# An antibody Fv against an Amphi-Trp domain-containing protein

Our target was an Amphi-Trp domain-containing protein from Rhodobacterales: MGNSKTSFRHDSLQDAKTLKSLLSSLSKGFSKGELTLSDDDDELVLETGELMNLRIKAEREDGRCVFSLRVTWADPAEAPHAKGTPRIDV

The starting Fv, numbered sequentially along each chain, was: VH: QVQLVQSGAEVKKPGASVKVSCKAFGYTFTSYKIHWVRQAPGQGLEWVGWIYPYSGRTNYAQKFQGRVTMTRDTSISTAYMELSRLRSDDTAVYYCARPVLDIILQTYEVYWGQGTMVTVSS VL: DIQMTQSPSSVSASVGDRVTIACRASQSIGKDLNWYQQRPGKAPQLLIYAASKLASGVPSRFSGSGSGTDFTLTINSLQPEDFATYYCQQDYSYPWTFGGGTKLEIK

Here is the predicted structure of the unmutated complex.
């Protein structure tokens, strides 16, 4: 059940065309405000926030390249007053 | 098997309210937004809004702000749309739908309820 | 709000014909355009999403194209079950908006 899970992991080999397709699907999820991630066994659905933190890191070392993209946000479901605005605790 | 089953047809007078239900089967109700779309007789489709059953958060088309209220009861996997201060041009079939874009599988699926006819007449 | 304009409003055609339906957005929506088929008395059914991707179970005689503001649904070799009303719909931004529909009638 998707709601019984708090994490989702996907590992695959992609070429440039299939990677573009996956990233386009992800971009669409962000524009809709909803990320649905499934495979045969697992499912996770995340509602995105109004404002999100983006971190991009890229490295080249010893013949290997790594590109990572990290997006974080406050879960809108936990905000008592939000119409897309996260609650701010000080 | 995913299925959305809606409440039966309603006949209302102008100024009244109507509450349409949409019961979900075959999936985790709280995980996915339920959208509401209406269609007046002989006319096209019009988006009313969505509710996210997990949190109860909603998003309404501006045309319906102040008249529409979407709620849900997670214990019976049911979403509701209530429209108040009805007028004759609210006569329409009201559909609930579950559109889902799966990012990993790269599939888009839309499951529809069967529709609920709401007739507003004097 | 993004206005969606469909043309034509109706088409008469015969089984085996090729039919093309146009949809225009009032601003660029990238490829965020869906096509629905609706039979009388039934809920709409998704045919095409992301301008050109076939929904599950949709025959290959249906195809979609376009990007930005101008989009096309093409039905090759019409079958009797294809006589229905067709709607385009943008999901680029809320509120989601639909074209006025194209009724495809048997000639």
């Amino acid at each position: 059940m998707g709601n019984s899970k708090t994490s989702f992991r996907h590992d695959s080999l992609q070429d440039a065309k299939t990677l573009k397709s996956l990233l386009s699907s992800l971009s669409k999820g962000f524009s809709k405000g909803e990320l649905t991630l499934s495979d045969d066994d697992d499912e996770l659905v995340l509602e995105t926030g109004e404002l999100m933190n983006l971190r991009i890191k890229a490295e080249r070392e010893d013949g290997r390249c790594v590109f990572s993209l990290r997006v974080t946000w406050a879960d809108p479901a936990e905000a008592p007053h939000a119409k897309g605005t996260p609650r701010i605790d000080v | 098997q995913v299925q959305l089953v809606q409440s039966g047809a309603e006949v209302k007078k102008p100024g009244a309210s109507v509450k349409v239900s949409c019961k979900a089967f075959g999936y985790t109700f709280t995980s996915y937004k339920i959208h509401w779309v209406r269609q007046a007789p002989g006319q096209g489709l019009e988006w009313v809004g969505w509710i996210y059953p997990y949190s109860g958060r909603t998003n309404y088309a501006q045309k319906f702000q102040g008249r529409v209220t979407m709620t849900r009861d997670t214990s019976i996997s049911t979403a509701y749309m209530e429209l108040s201060r009805l007028r004759s041009d609210d006569t329409a079939v009201y559909y609930c739908a579950r559109p889902v874009l799966d990012i990993i599988l790269q599939t888009y699926e839309v499951y529809w309820g069967q529709g609920t006819m709401v007739t507003v007449s004097s | 709000d993004i206005q969606m304009t469909q043309s034509p409003s109706s088409v008469s055609a015969s089984v085996g014909d090729r039919v093309t339906i146009a949809c225009r957005a009032s601003q660029s929506i990238g490829k965020d355009l869906n096509w629905y088929q609706q039979r009388p008395g039934k809920a709409p059914q998704l045919l095409i999403y992301a301008a050109s991707k076939l929904a599950s179970g949709v025959p290959s005689r249906f195809s979609g194209s376009g990007s930005g503001t101008d989009f096309t649904l093409t039905i090759n070799s019409l079958q009797p079950e294809d006589f229905a009303t067709y709607y385009c719909q943008q999901d680029y931004s809320y509120p989601w908006t639909f074209g006025g529909g194209t009724k495809l009638e048997i000639k």

None of these binders was ever made or assayed, so every structure and binding effect here is a prediction.

## The heavy loops and the target helix

We began with T to H at position 30 of the heavy chain, in CDR-H1, where the threonine had no lasting contact with the target. This mutant scored about level with the starting design, which remained the running best. The histidine rested against target M1, but a chain terminus is often mobile, and touching it probably added little.

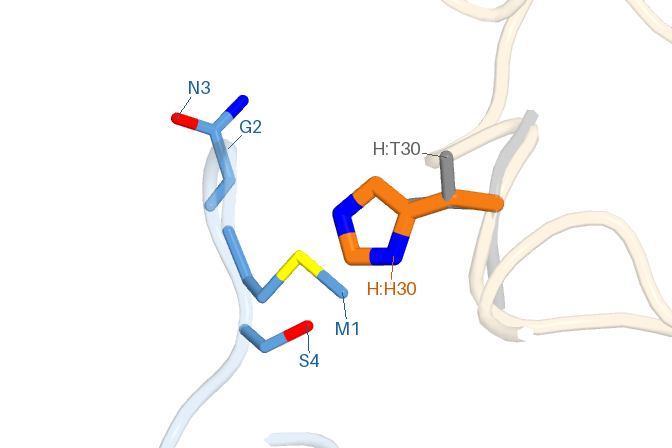
Heavy T to H at position 30 near target M1 to S4, with the old side chain gray, the new one orange and target residues blue. Only one of the repeated predictions is pictured each time, with dashes for its possible hydrogen bonds; the text goes by what most predictions agree on, which may be fewer bonds.

Next came L to D at heavy position 105, in CDR-H3. The leucine only grazed target S38. The mutant scored below the running best, and its placement on the target was uncertain. So faint a contact hardly explained the drop, though an added negative charge may have been unwelcome near the acidic stretch following target S38.

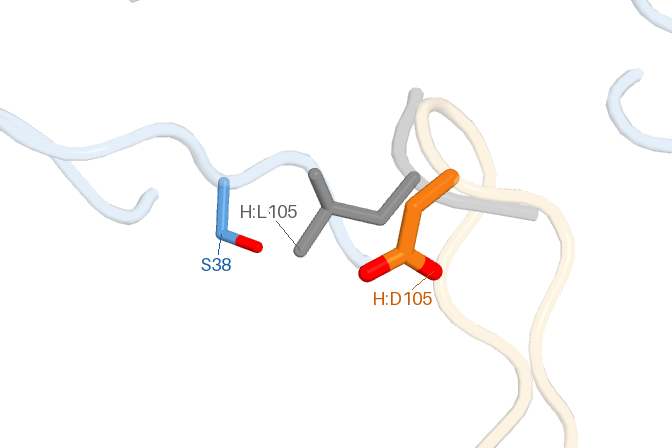
Heavy L to D at position 105, beside target S38.

On the light chain, we had D to R at position 91, in CDR-L3, where the aspartate formed a salt bridge with K28 on the target helix. This one scored far below the running best, and no reliable complex emerged. The likely reason was electrostatic: reversing the charge turned an attraction to the lysine into a repulsion, and added bulk as well.

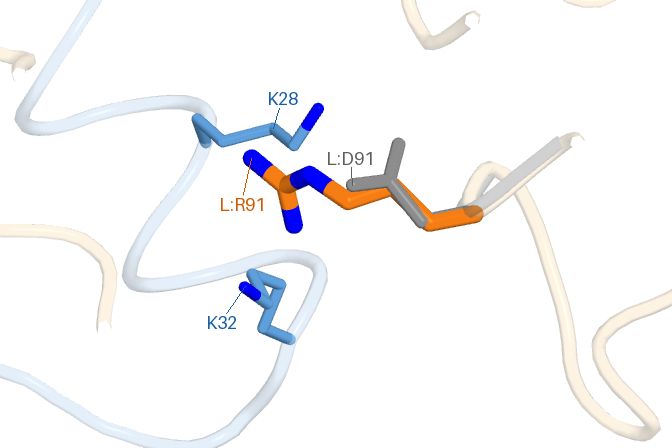
Light D to R at position 91, laid onto the earlier design's pose, with target K28 and K32.

Heavy L101, in CDR-H3, lay against that same target K28, and its replacement was L to N at position 101. The mutant scored below the running best, with no dependable structure to inspect. Remember that a lysine has a hydrocarbon stem beneath its charge. Leucine presumably covered that stem better than a polar asparagine could.

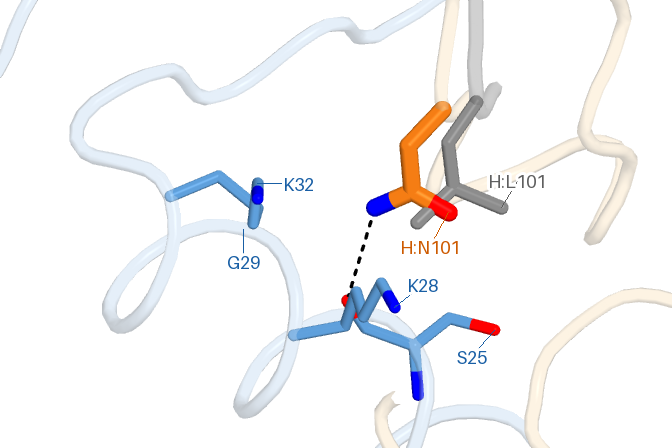
Heavy L to N at position 101, with target S25, K28, G29 and K32.

Further along the loop came I to F at heavy position 103. The isoleucine nestled among target S25 and L26 on the helix and L35 and L37 on a strand, while its backbone hydrogen-bonded to target S25 and to the backbone of T36. Phenylalanine scored far below the running best and left the binding mode unresolved. Being hydrophobic was evidently not enough; the rigid ring probably fitted this groove poorly and disturbed the backbone bonds.

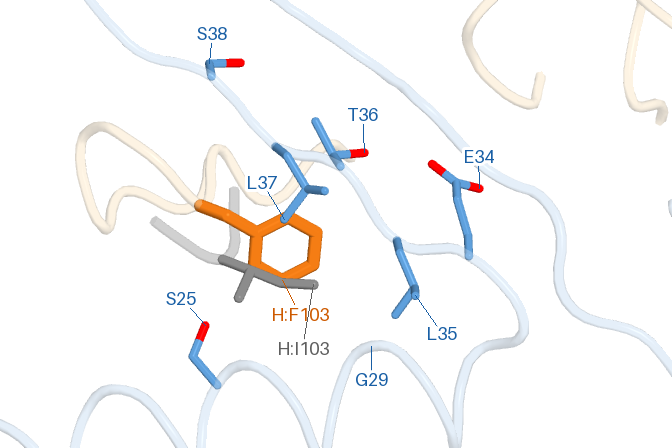
Heavy I to F at position 103, laid onto the earlier design's pose, with target S25, L35, T36 and L37.

## The target strands and the loop around A77

Back in CDR-H1, we turned to Y to H at heavy position 32. The tyrosine hydrogen-bonded to target E43 and leaned on both E43 and V45. The mutant scored above the running best and took its place. Histidine kept the bond to target E43 and now lay against T36, which suggested that a smaller polar ring sat more comfortably on these strands.

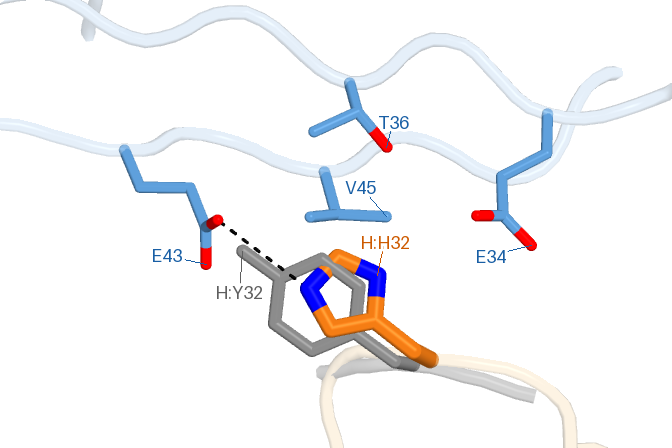
Heavy Y to H at position 32, with target E34, T36, E43 and V45.

With heavy H32 carried forward, the next replacement was I to K at heavy position 103, the isoleucine lodged among target S25, L26, L35 and L37. It scored far below the running best, and the complex could not be modelled with confidence. Burying a charge among leucines was probably costly. Taken with the phenylalanine, this pointed to a site that selected for both shape and nonpolar character.

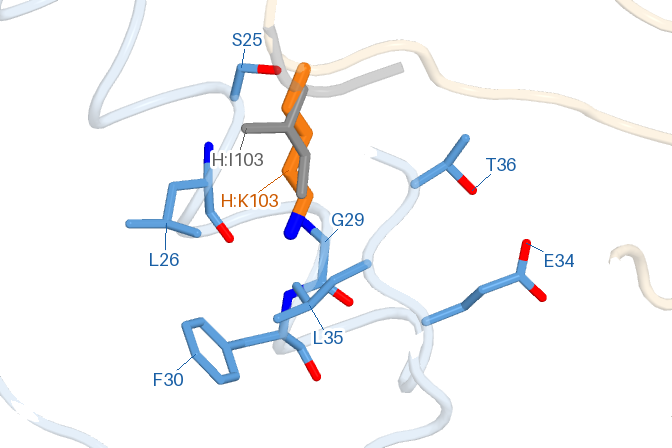
Heavy I to K at position 103, laid onto the earlier design's pose, with target S25, L26, L35 and T36.

In CDR-H2 we had S to Y at heavy position 55, where the serine touched A77 in a target loop. The mutant scored below the running best. Yet the tyrosine contacted target P76 and A77 and hydrogen-bonded to their backbone, and heavy K33 gained a bond to the backbone of target K32. Heavy R57, however, lost its contact with target P76. Perhaps the ring crowded its neighbours at a cost that the new bonds did not repay.

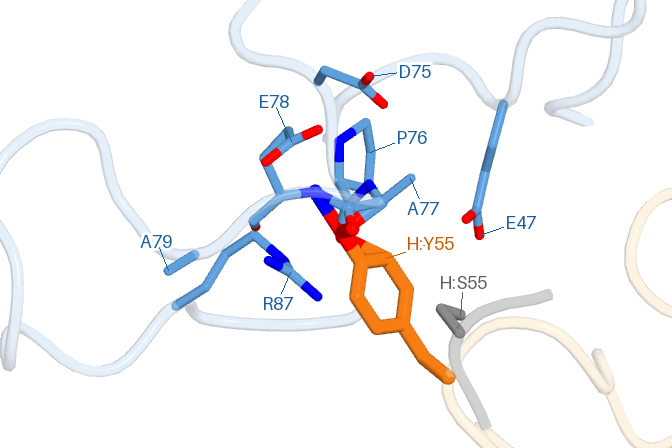
Heavy S to Y at position 55, with target E47, P76, A77 and nearby residues.

What about S to F at position 55, replacing the same heavy serine beside target A77? That scored far below the running best and gave no trustworthy arrangement of the partners. Both aromatic mutants fitted the idea of limited room here, and phenylalanine also lacked a hydroxyl that might have offered some compensation.

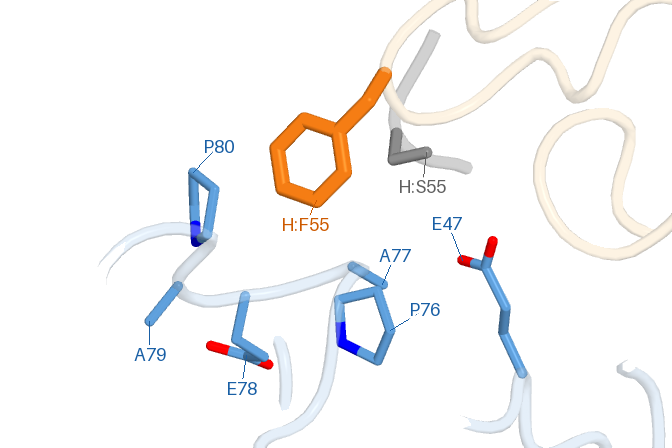
Heavy S to F at position 55, with target E47 and P76 to P80.

We returned to CDR-H3 for I to N at heavy position 104. This isoleucine sat against target F8, H10 and L37. The asparagine mutant scored below the running best. It still touched target F8 and L37 and added a hydrogen bond to the backbone of S38, but the H10 contact was gone. The polar bond apparently could not make up for poorer coverage of a largely hydrophobic patch.

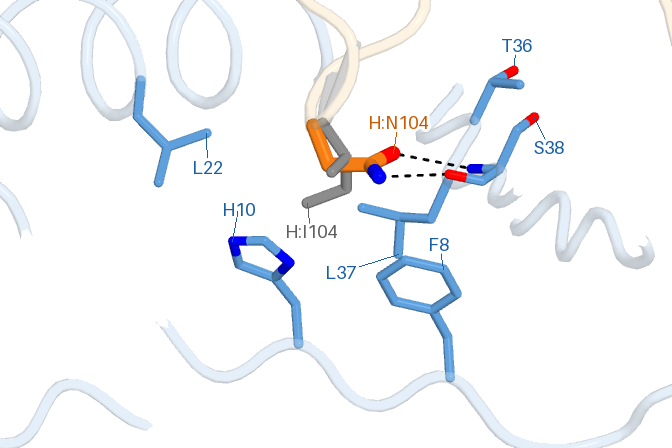
Heavy I to N at position 104, with target F8, H10, L37 and S38.

## Around target K32, E47 and S38

Then came Y to P at heavy position 108, a CDR-H3 tyrosine that hydrogen-bonded to target K32. This mutant scored far below the running best, and its docking was too uncertain to read. Beyond removing that bond, proline restricts the backbone and has no amide hydrogen, so it may have distorted the loop carrying heavy I103 and I104.

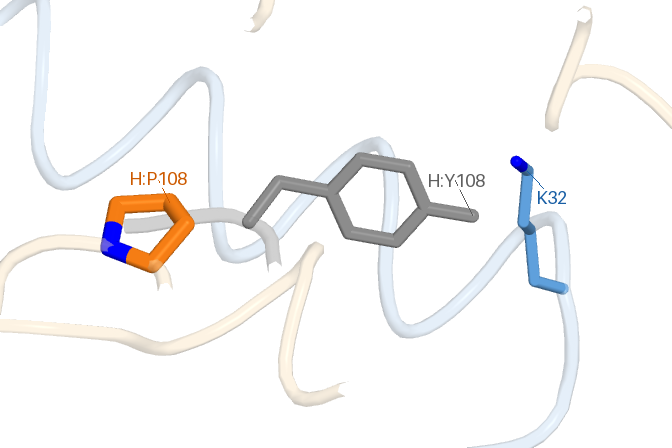
Heavy Y to P at position 108, beside target K32.

The following mutant carried K to S at heavy position 33, in CDR-H1. The lysine made only glancing contact with target K32, G33, E34 and E47. Serine scored above the running best, and the replacement was kept. It hydrogen-bonded to target K32 and E34, and its backbone also bonded to E34.

The neighbours shifted too. Heavy Y52 met target E34, heavy S55 bonded to target E47, and heavy R57 bonded to the backbone of target T48, while target K32 lost its contact with heavy L101 and its bond to heavy Y108. Removing a long, positive side chain beside a target lysine plausibly let the surfaces settle together. It also hinted that the proline at heavy 108 had cost more than a hydrogen bond.

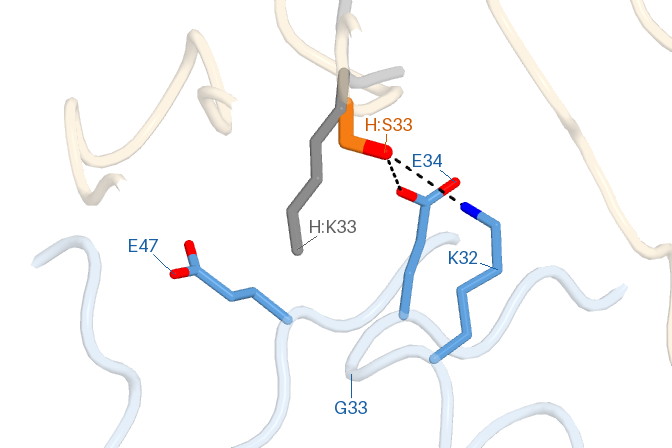
Heavy K to S at position 33, with target K32, G33, E34 and E47.

On this background of heavy H32 and S33 came R to K at heavy position 57, in CDR-H2. The arginine formed a salt bridge with target E47, bonded to the backbone of T48 and touched P76. The mutant scored below the running best. Lysine kept the charge but merely brushed target E47, T48 and E50, so arginine's reach and broad hydrogen-bonding head were probably what counted.

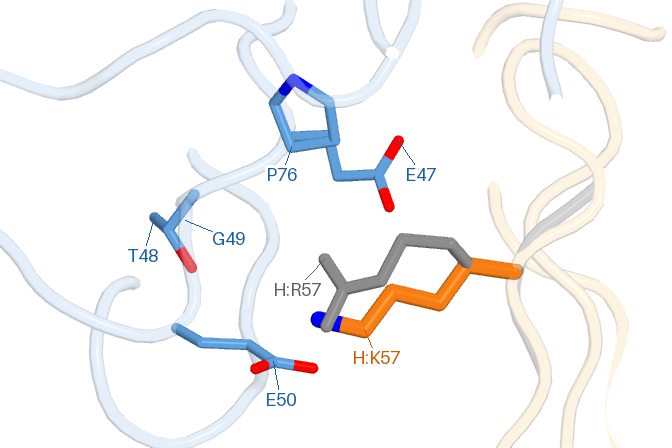
Heavy R to K at position 57, with target E47, T48, E50 and P76.

In CDR-H3, the next replacement was D to H at heavy position 102. The aspartate lay against target S38, hydrogen-bonding to both its side chain and its backbone. Scoring above the running best, this mutant became the new one. Histidine retained a bond to target S38, while heavy L105 settled against that serine and heavy Y54 gained contact and a hydrogen bond with target D75. The local bonds did not explain the gain; shedding a negative charge near an acidic part of the target may have helped.

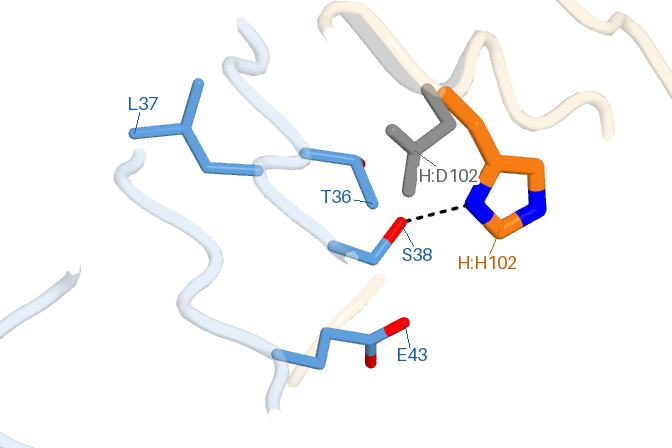
Heavy D to H at position 102, with target T36, L37, S38 and E43.

## The base of CDR-H3, CDR-H1 and CDR-L1

With heavy H102 also in place, we came to P to D at heavy position 99. The proline rested against target K32 and hydrogen-bonded to it through the backbone. The mutant scored about the same as the running best and was not kept. Aspartate made a salt bridge with target K32, heavy L101 regained contact with that lysine, and heavy H32 pressed against target E34. In exchange, target K32 lost its bond to heavy S33 and its contact with light W96, and target S31 lost its bond to the light Y92 backbone. The gains and losses seemed to cancel.

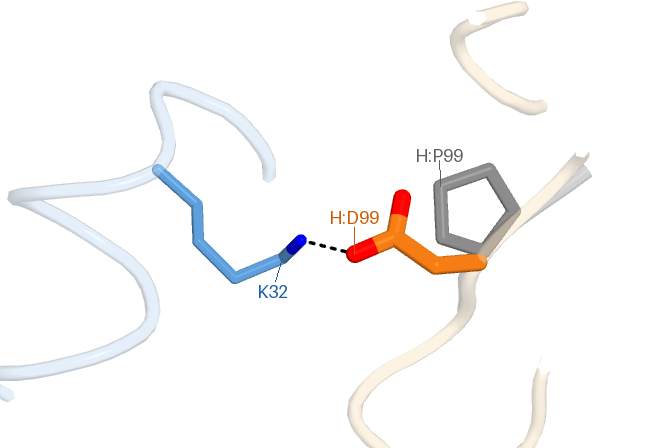
Heavy P to D at position 99, beside target K32.

Another mutant had Y to F at heavy position 27, a CDR-H1 residue with no persistent target contact. It scored roughly even with the running best, which stayed as it was. Phenylalanine did not engage the target either. Heavy H32 moved its hydrogen bond from target E34 to T36 and its packing the opposite way, and heavy Y54 lost its bond to target D75, apparently with little net effect.

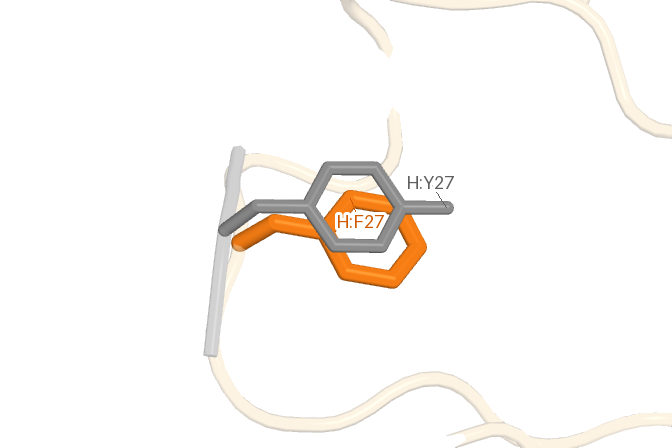
Heavy Y to F at position 27, with no target residue close enough to be drawn.

In the same loop came S to M at heavy position 31, where the serine touched target V45. This scored on a par with the running best and was not carried forward. Methionine reached target E43 as well as V45, but the extra contact may only have offset the cost of holding a flexible side chain still.

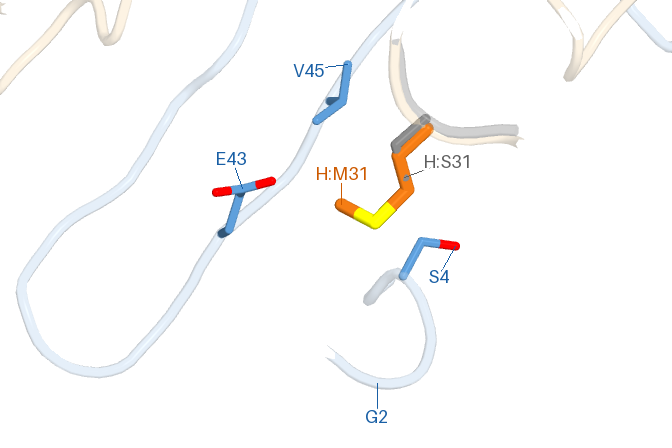
Heavy S to M at position 31, with target G2, S4, E43 and V45.

Over in CDR-L1, we had N to G at light position 34, where the asparagine had no consistent contact with the target. The mutant scored about level, leaving the running best unchanged. Glycine made no stable contact either, so the modelled interface seemed not to depend on this side chain.

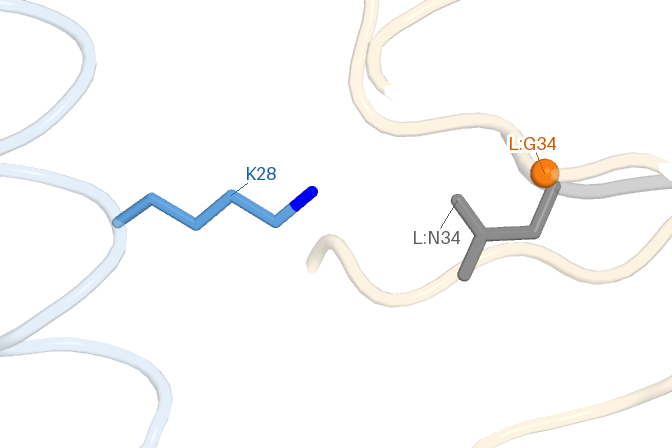
Light N to G at position 34, with target K28.

## The interface as a whole

The best design in the series carried Y to H at position 32, K to S at position 33 and D to H at position 102, all on the heavy chain. It scored far above the start, and its interface was predicted with confidence.

Its sequence was: VH: QVQLVQSGAEVKKPGASVKVSCKAFGYTFTSHSIHWVRQAPGQGLEWVGWIYPYSGRTNYAQKFQGRVTMTRDTSISTAYMELSRLRSDDTAVYYCARPVLHIILQTYEVYWGQGTMVTVSS VL: DIQMTQSPSSVSASVGDRVTIACRASQSIGKDLNWYQQRPGKAPQLLIYAASKLASGVPSRFSGSGSGTDFTLTINSLQPEDFATYYCQQDYSYPWTFGGGTKLEIK

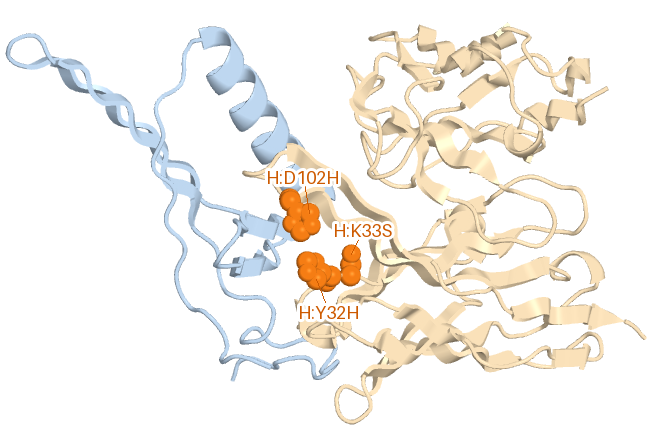
The whole final complex, with the target pale blue, the binder pale orange and side chains that differ from the start as orange spheres.

So what did this target want? At the centre, the predictions favored aliphatic side chains on CDR-H3: heavy I103 between the target's helix and strand, heavy I104 against target F8, H10 and L37, and heavy L101 along target K28. That lysine was also met by acidic partners, light D32 and D91.

Around this core, they favored polar side chains of the appropriate size. That meant histidine at heavy 32 over the strands, serine at heavy 33 for target K32 and E34, and histidine at heavy 102 beside target S38. Target E47 was best served by a small serine at heavy 55 and a long arginine at heavy 57.

The predictions argued against an aromatic ring or a positive charge at heavy 103, polar replacements at heavy 101 and 104, an acid at heavy 105, aromatic bulk at heavy 55, proline at heavy 108 and a positive charge facing target K28. Extra contacts at the rim did little for predicted binding, which appeared to depend more on matching size and charge to each patch of the target.